# A nanobody against the efflux protein CusF

The starting design was a nanobody (VHH) modelled against a patch of strands and loops on CusF, a copper and silver efflux protein from Pseudomonadota. Every structure and outcome described here came from computational prediction, and none was measured.

Target sequence: MKKVMMFFVACALTATSAMADEHDAMTEGELRKIDQAGQRVTLRHGPIDNLKMPPMTMVFRVQDASDLEGLTAGDKVRFHAEEENGSYVVTELEKAD

Starting nanobody: QLQLVESGGGLVQPGGSLRLSCEASGFTFSDVGTGWYRQAPGKQRELVAFIYRDGSTYYADSVKGRFTISRDNAKNTVYLQMNSLRPEDTAIYYCATVRDTEDGRDPSYMYWGKGTPVTVSS

The predicted pose of the binder on its target:
Amino acid sequence: MKKVMMFFVACALTATSAMADEHDAMTEGELRKIDQAGQRVTLRHGPIDNLKMPPMTMVFRVQDASDLEGLTAGDKVRFHAEEENGSYVVTELEKAD
Amino acid sequence: QLQLVESGGGLVQPGGSLRLSCEASGFTFSDVGTGWYRQAPGKQRELVAFIYRDGSTYYADSVKGRFTISRDNAKNTVYLQMNSLRPEDTAIYYCATVRDTEDGRDPSYMYWGKGTPVTVSS
Repeated sequence: MKKVMMFFVACALTATSAMADEHDAMTEGELRKIDQAGQRVTLRHGPIDNLKMPPMTMVFRVQDASDLEGLTAGDKVRFHAEEENGSYVVTELEKAD
Repeated sequence: QLQLVESGGGLVQPGGSLRLSCEASGFTFSDVGTGWYRQAPGKQRELVAFIYRDGSTYYADSVKGRFTISRDNAKNTVYLQMNSLRPEDTAIYYCATVRDTEDGRDPSYMYWGKGTPVTVSS
């Protein structure tokens, strides 16, 4: 009994460790519009796998305004987006070359 | 009311070409983005190519340089030209539409056609 209990505990810890690396899901896009004051961007993007979202052009709120520094409409970008209370938020945004 | 009809699928040898068509009724393709998706037996449906409302295009890496998506607004039709076909391109191909949300609306709906089968076999 004790050996079986230790085995199950180890399996549970292993499963917990598998959830540590989520932010690598980056999406390619083109920056269409920047609203600096509103902290929003309009992105023409490819599929967003973590949201099961098709390619489209849509407005996102940007979590960190410093990510907008140095970006210009027309720039190719890579980004990560999340759903927050029925809205979509860009949590990582960087210029792509 | 809203209807998408795919056509142009069939049997073709490796290295051959096919042109798929997707004709819309009940709406105009100039108002939406349109994509070609495919589903092989036992696989999940995957995006192949997409044309945005503004005419810009997107391609899956597996088809870049071989497939071309285009739109003819006068015929209300979207095409997929498939060249240099390979056995792994064998699938049912679906046309689907997406409305942009540049006005801050929630993500738009997907409307799907019934599919057209493509078999690439020697």

Residues are numbered sequentially along each chain, without an antibody numbering scheme. In the binder's CDR2, Asp54 formed salt bridges with target Arg32 and Arg44, and Ser56 hydrogen-bonded to Arg44. Binder Tyr52 lay among target Arg44, His45, Pro55 and Met56, bonding to the His45 backbone. Binder Leu47, Phe50 and Tyr58 together covered target Gly46, Pro47 and Pro55.

CDR3 ran along the target strand at Thr57. Binder Val98, Pro107 and Met110 met a largely nonpolar surface formed by target Pro54, Met56, Met58 and Tyr88. Each trial was made from, and compared with, the best design up to that point, called the template.

## 1. F50N and G104P

Together, F50N and G104P were predicted to destabilize the complex. Binder Phe50 had rested on target Pro55, while Gly104 in CDR3 only grazed target Val59. The variant could not be placed reliably. Asparagine may have covered the proline ring poorly, or the new proline may have restricted CDR3, but the two effects could not be separated. The starting design remained the template.

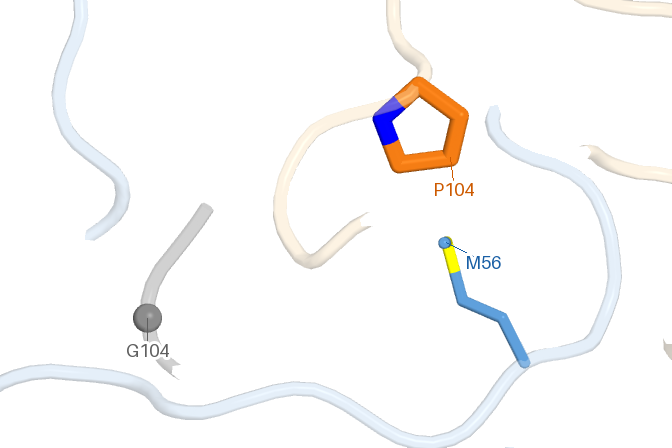
G104P near target Met56, with the variant laid onto the template's pose, the old residue in gray, the new in orange and the target in blue. These views use one predicted model apiece and draw its polar contacts as dashes; the text follows the consensus of the predictions, so the two can differ.

## 2. D54E

D54E left predicted binding essentially unchanged. Binder Asp54 had paired with target Arg32 and Arg44, whereas the longer glutamate paired with Arg44 alone and lay against it. Keeping a negative charge beside this basic patch may have been sufficient. The edit was not kept.

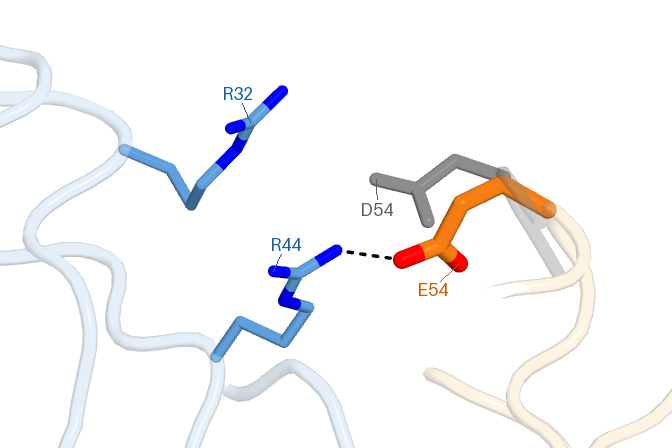
D54E beside target Arg32 and Arg44.

## 3. T101D

Predicted binding was improved by T101D. The backbone of binder Thr101, in CDR3, had hydrogen-bonded to that of target Thr57. Aspartate preserved this pairing and extended it to target Val59, although binder Pro107 lost contact with target Met58. Because the bonds joined main-chain atoms, the side chain probably acted indirectly, perhaps by favoring a loop shape that followed the target strand further. This variant became the template.

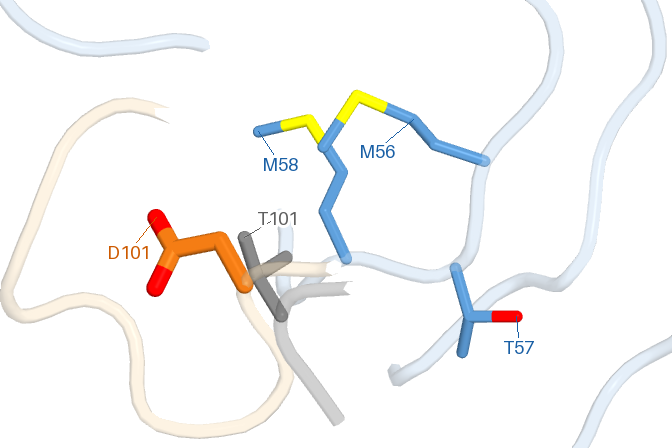
T101D with target Met56, Thr57 and Met58, the old binder laid onto the new pose.

## 4. G33N

G33N was predicted to stabilize the complex greatly. Gly33, in the binder's CDR1, had made no consistent contact, but asparagine reached target Met56. It plausibly filled a gap beside the methionine, whose flexible, nonpolar side chain tends to benefit from burial. The edit joined T101D in the template.

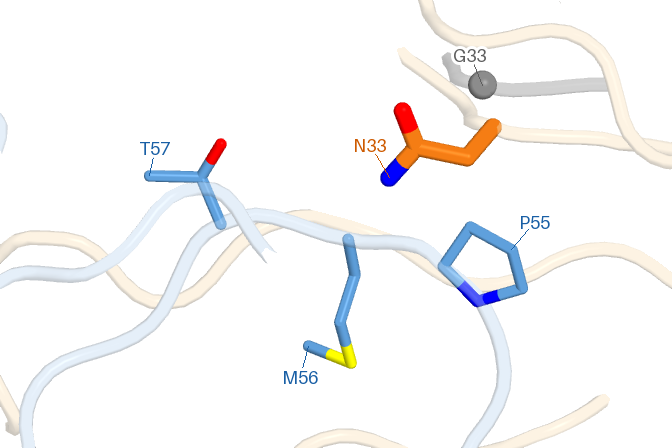
G33N beside target Pro55, Met56 and Thr57.

## 5. N33S and D101I

With N33S and D101I, predicted binding was sharply reduced. Binder Asn33 had touched target Met56, and Asp101 had paired with the target backbone at Thr57 and Val59. No dependable pose emerged for the variant. Serine may have been too short to fill the same space, and branched isoleucine may have disturbed the loop, but neither was tested alone. Both were discarded.

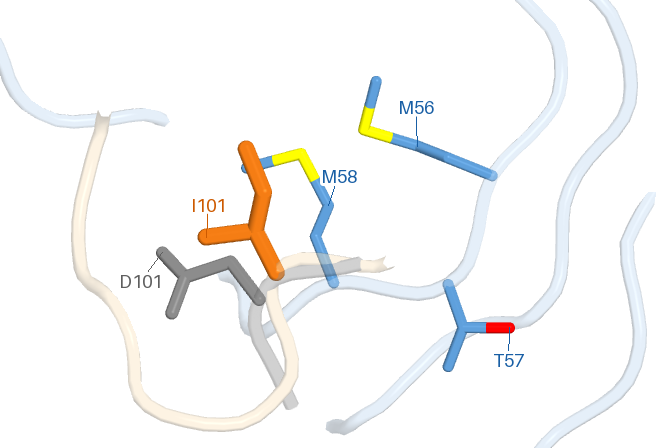
D101I with target Met56, Thr57 and Met58.

## 6. Y52Q

Y52Q reduced predicted binding. The binder's tyrosine had spanned target Arg44, Pro55 and Met56 while bonding to the His45 backbone. Glutamine still touched Met56, but bonded to the Pro55 backbone instead, and the nanobody took a different pose. A flexible amide apparently could not replace a broad ring with a hydroxyl at its tip. The template kept Tyr52.

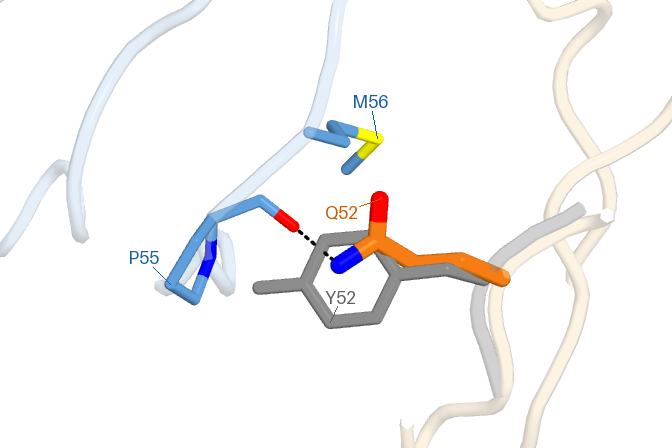
Y52Q with target Pro55 and Met56, the old binder laid onto the new pose.

## 7. S56I

S56I made no appreciable difference to predicted binding. The hydrogen bond from binder Ser56 to target Arg44 gave way to a glancing contact from isoleucine. That bond seemed to contribute little, perhaps because binder Asp54 already engaged the arginine. Serine stayed in the template.

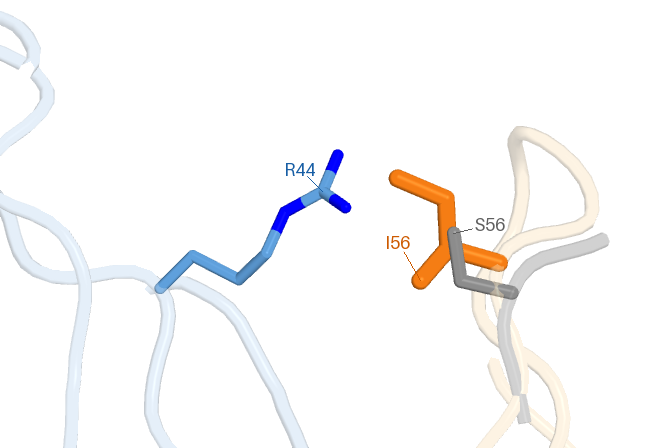
S56I beside target Arg44.

## 8. N33Y and V98E

The combination of N33Y and V98E was predicted to destabilize the complex severely. Binder Asn33 had met target Met56, and Val98 in CDR3 had lain against target Pro54 and Met56. The variant's placement was too uncertain to assign new contacts. A bulky ring could have crowded this site, and a carboxylate would be costly to bury against nonpolar side chains. Neither edit was carried forward.

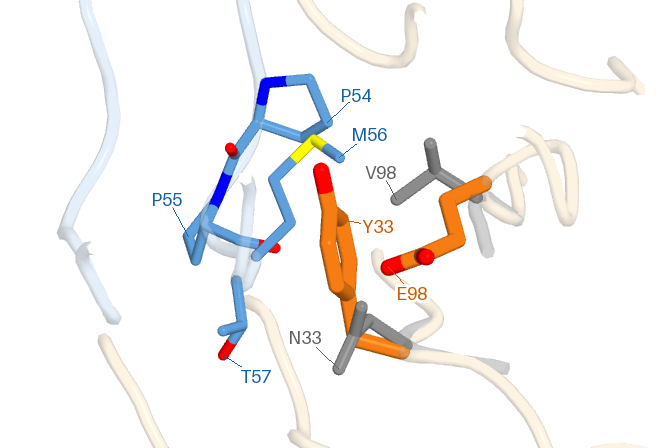
N33Y and V98E near target Pro54, Pro55, Met56 and Thr57, with the variant laid onto the template's pose.

## 9. Y58V

Predicted binding was about the same after Y58V. In the template, Tyr58 of the binder's CDR2 had covered target Pro47 and Pro55. The smaller valine reached only Pro55, while binder Tyr37 gained contact with target Pro54. The full aromatic ring thus appeared dispensable, possibly because the new contact offset the loss. The template was left as it was.

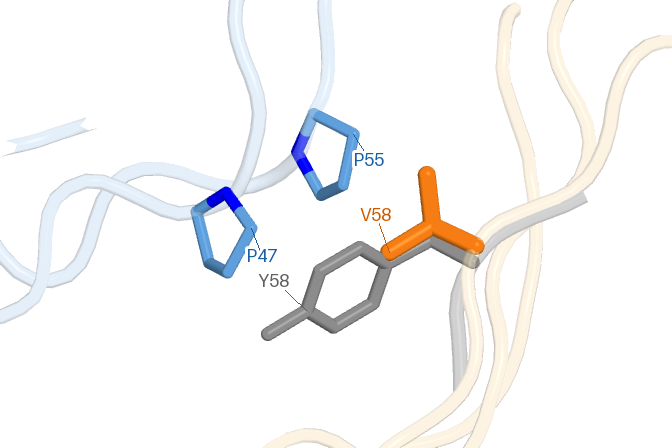
Y58V with target Pro47 and Pro55.

## 10. N33Y

On its own, N33Y greatly reduced predicted binding. Like asparagine, the tyrosine touched target Met56, and it added a hydrogen bond to the backbone of target Thr57. However, the pose shifted. Binder Leu47 left target Pro47 and Pro55 for Pro54, binder Phe50 lost Pro55, and binder Tyr37 engaged target Lys52.

The larger ring seemed to gain its local bond at the expense of the fit elsewhere. This edit alone was enough for a large loss like that in trial 8, leaving the role of V98E unresolved. Asn33 was retained.

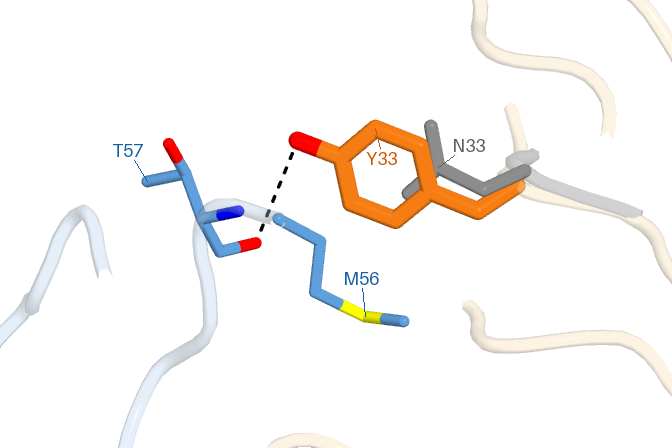
N33Y with target Met56 and Thr57, the old binder laid onto the new pose.

## 11. Y52W

Y52W was predicted to destabilize the complex strongly. Tryptophan still lay against target Arg44 and Pro55, but lacked the tyrosine's contact with Met56 and its bond to the His45 backbone. Binder Ser108 also lost touch with target Met56. Taken with Y52Q, this suggested that the site needed tyrosine's particular shape and hydroxyl position, since neither a polar group nor a ring was enough. The edit was dropped.

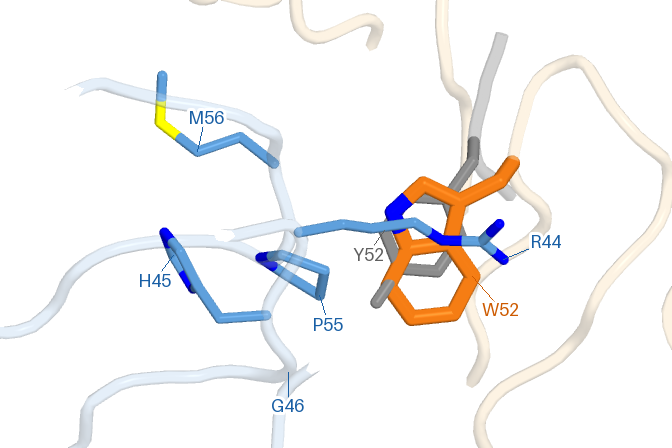
Y52W among target Arg44, His45, Gly46, Pro55 and Met56.

## 12. S108V

Predicted binding was reduced by S108V. Ser108, in the binder's CDR3, had rested against target Met56. Valine met target Met58 instead, and its backbone hydrogen-bonded to target Tyr88. The new contacts may not have made up for leaving Met56, so added hydrophobicity alone did not appear to suit this position. The template did not change.

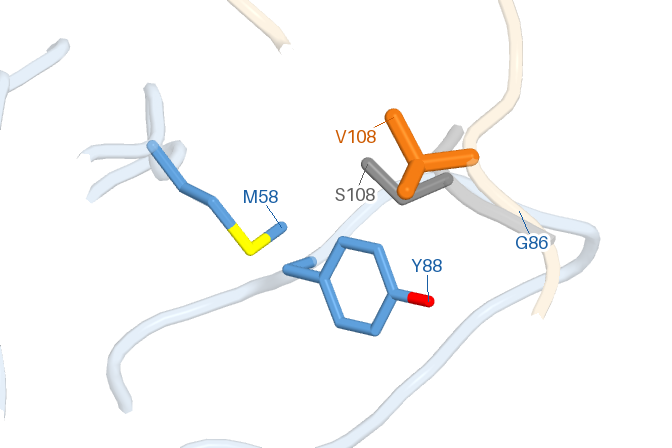
S108V with target Met58, Gly86 and Tyr88, the old binder laid onto the new pose.

## 13. S56E and D100N

S56E and D100N together left predicted binding largely unchanged. Binder Glu56 lay against target Arg44 and replaced the serine's hydrogen bond with a salt bridge. Binder Asn100, like the aspartate before it, touched target Thr57 and bonded to its backbone, an interaction that requires no charge. The salt bridge may have added little because surface charges are already well solvated by water. Neither edit was adopted.

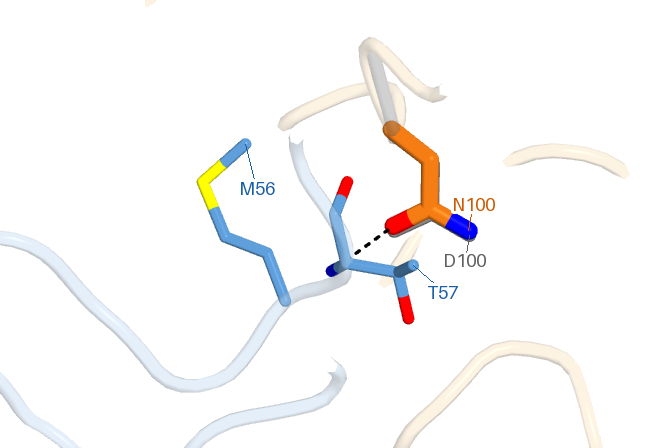
D100N beside target Met56 and Thr57.

## 14. F50M and S108P

F50M and S108P were jointly predicted to stabilize the complex. Binder Phe50 had contacted target Pro54 and Pro55 in the template, and methionine kept only Pro55. Where binder Ser108 had touched target Met56, proline nestled among Met53, Met56, Met58 and Tyr88.

Unlike valine, proline reached further across this nonpolar surface without giving up Met56, and it may also have stiffened CDR3. That offered a plausible explanation, although the gain belonged to the pair. Both edits entered the template.

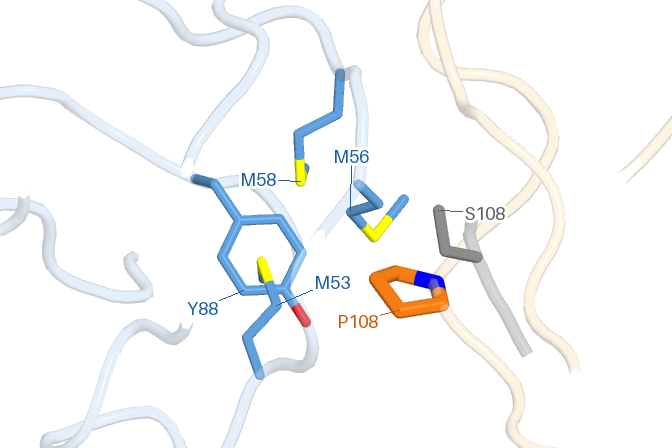
S108P among target Met53, Met56, Met58 and Tyr88.

## 15. M50F and D103S

After M50F and D103S, predicted binding was much as before. The restored binder Phe50 touched target Pro54 as well as Pro55, and binder residue 103 only brushed target Val59 in either form. Elsewhere, binder Asp101 gained contact with target Met58, while binder Tyr58 and Pro108 lost target Gly46 and Met53, respectively. Position 50 appeared to accept either hydrophobic side chain, though the accompanying edit prevented a clean comparison. The template kept Met50 and Asp103.

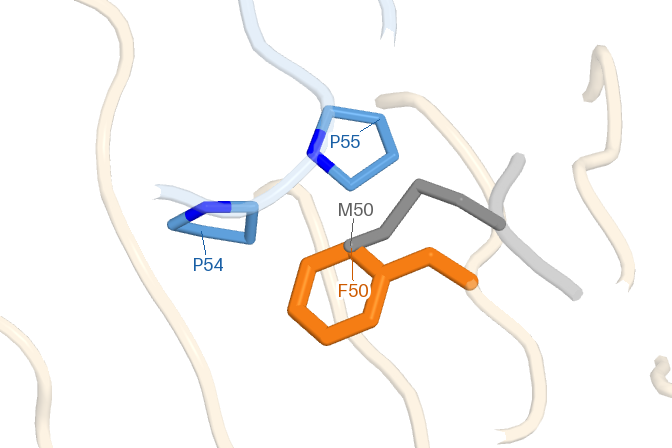
M50F beside target Pro54 and Pro55.

## 16. D54G and V98E

D54G with V98E reduced predicted binding substantially. Binder Asp54 had paired with target Arg32 and Arg44, and binder Val98 had covered target Pro54 and Met56. The variant yielded no trustworthy pose. Glycine removed the arginines' charged partner, while glutamate introduced charge at a position that had faced nonpolar surface. Either could have caused the loss, and neither was kept.

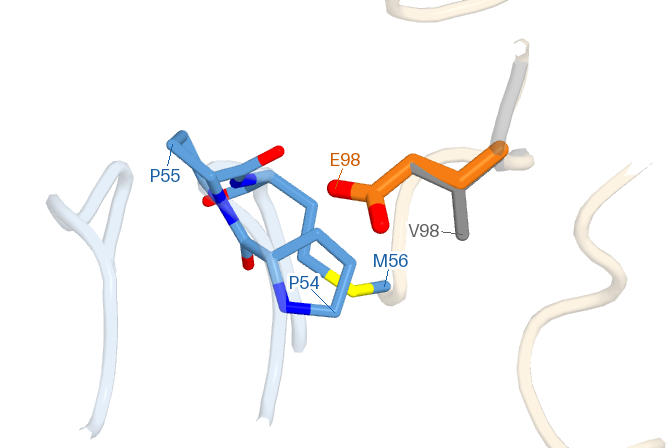
V98E near target Pro54, Pro55 and Met56, with the variant laid onto the template's pose.

## The final design and what the predictions favored

The best design in the series was that of trial 14, carrying G33N, F50M, T101D and S108P. Its predicted binding was greatly improved over the start, and its interface was modelled with confidence.

Final nanobody: QLQLVESGGGLVQPGGSLRLSCEASGFTFSDVNTGWYRQAPGKQRELVAMIYRDGSTYYADSVKGRFTISRDNAKNTVYLQMNSLRPEDTAIYYCATVRDDEDGRDPPYMYWGKGTPVTVSS

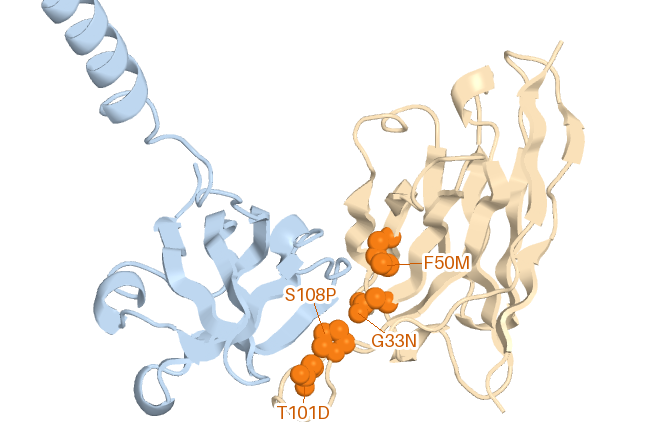
The whole final complex, with CusF in pale blue, the nanobody in pale orange and the side chains from G33N, F50M, T101D and S108P as orange spheres.

The predictions favored a binder that enclosed target Met56 with closely fitting side chains. These were a modest-sized asparagine at binder position 33, a tyrosine at 52 that also reached the target His45 backbone, and, in the best design, compact nonpolar residues at 98 and 108. Aspartate was favored at binder position 101, where the main chain paired with target Thr57 and Val59. Hydrophobic residues at binder positions 47 and 50 covered the target's prolines, and either acidic residue at 54 suited the arginine patch. Binder positions 56 and 58 were more permissive, as 100 and 103 appeared to be in paired edits.

The predictions argued against a bulky ring at binder position 33, glutamine or tryptophan at 52, and valine at 108. Negative charge at 98 was also suspect, although it was never tested alone. A new hydrogen bond or salt bridge did not by itself mark a better design, and the favored variants added contact while preserving the fit around target Pro55 and Met56.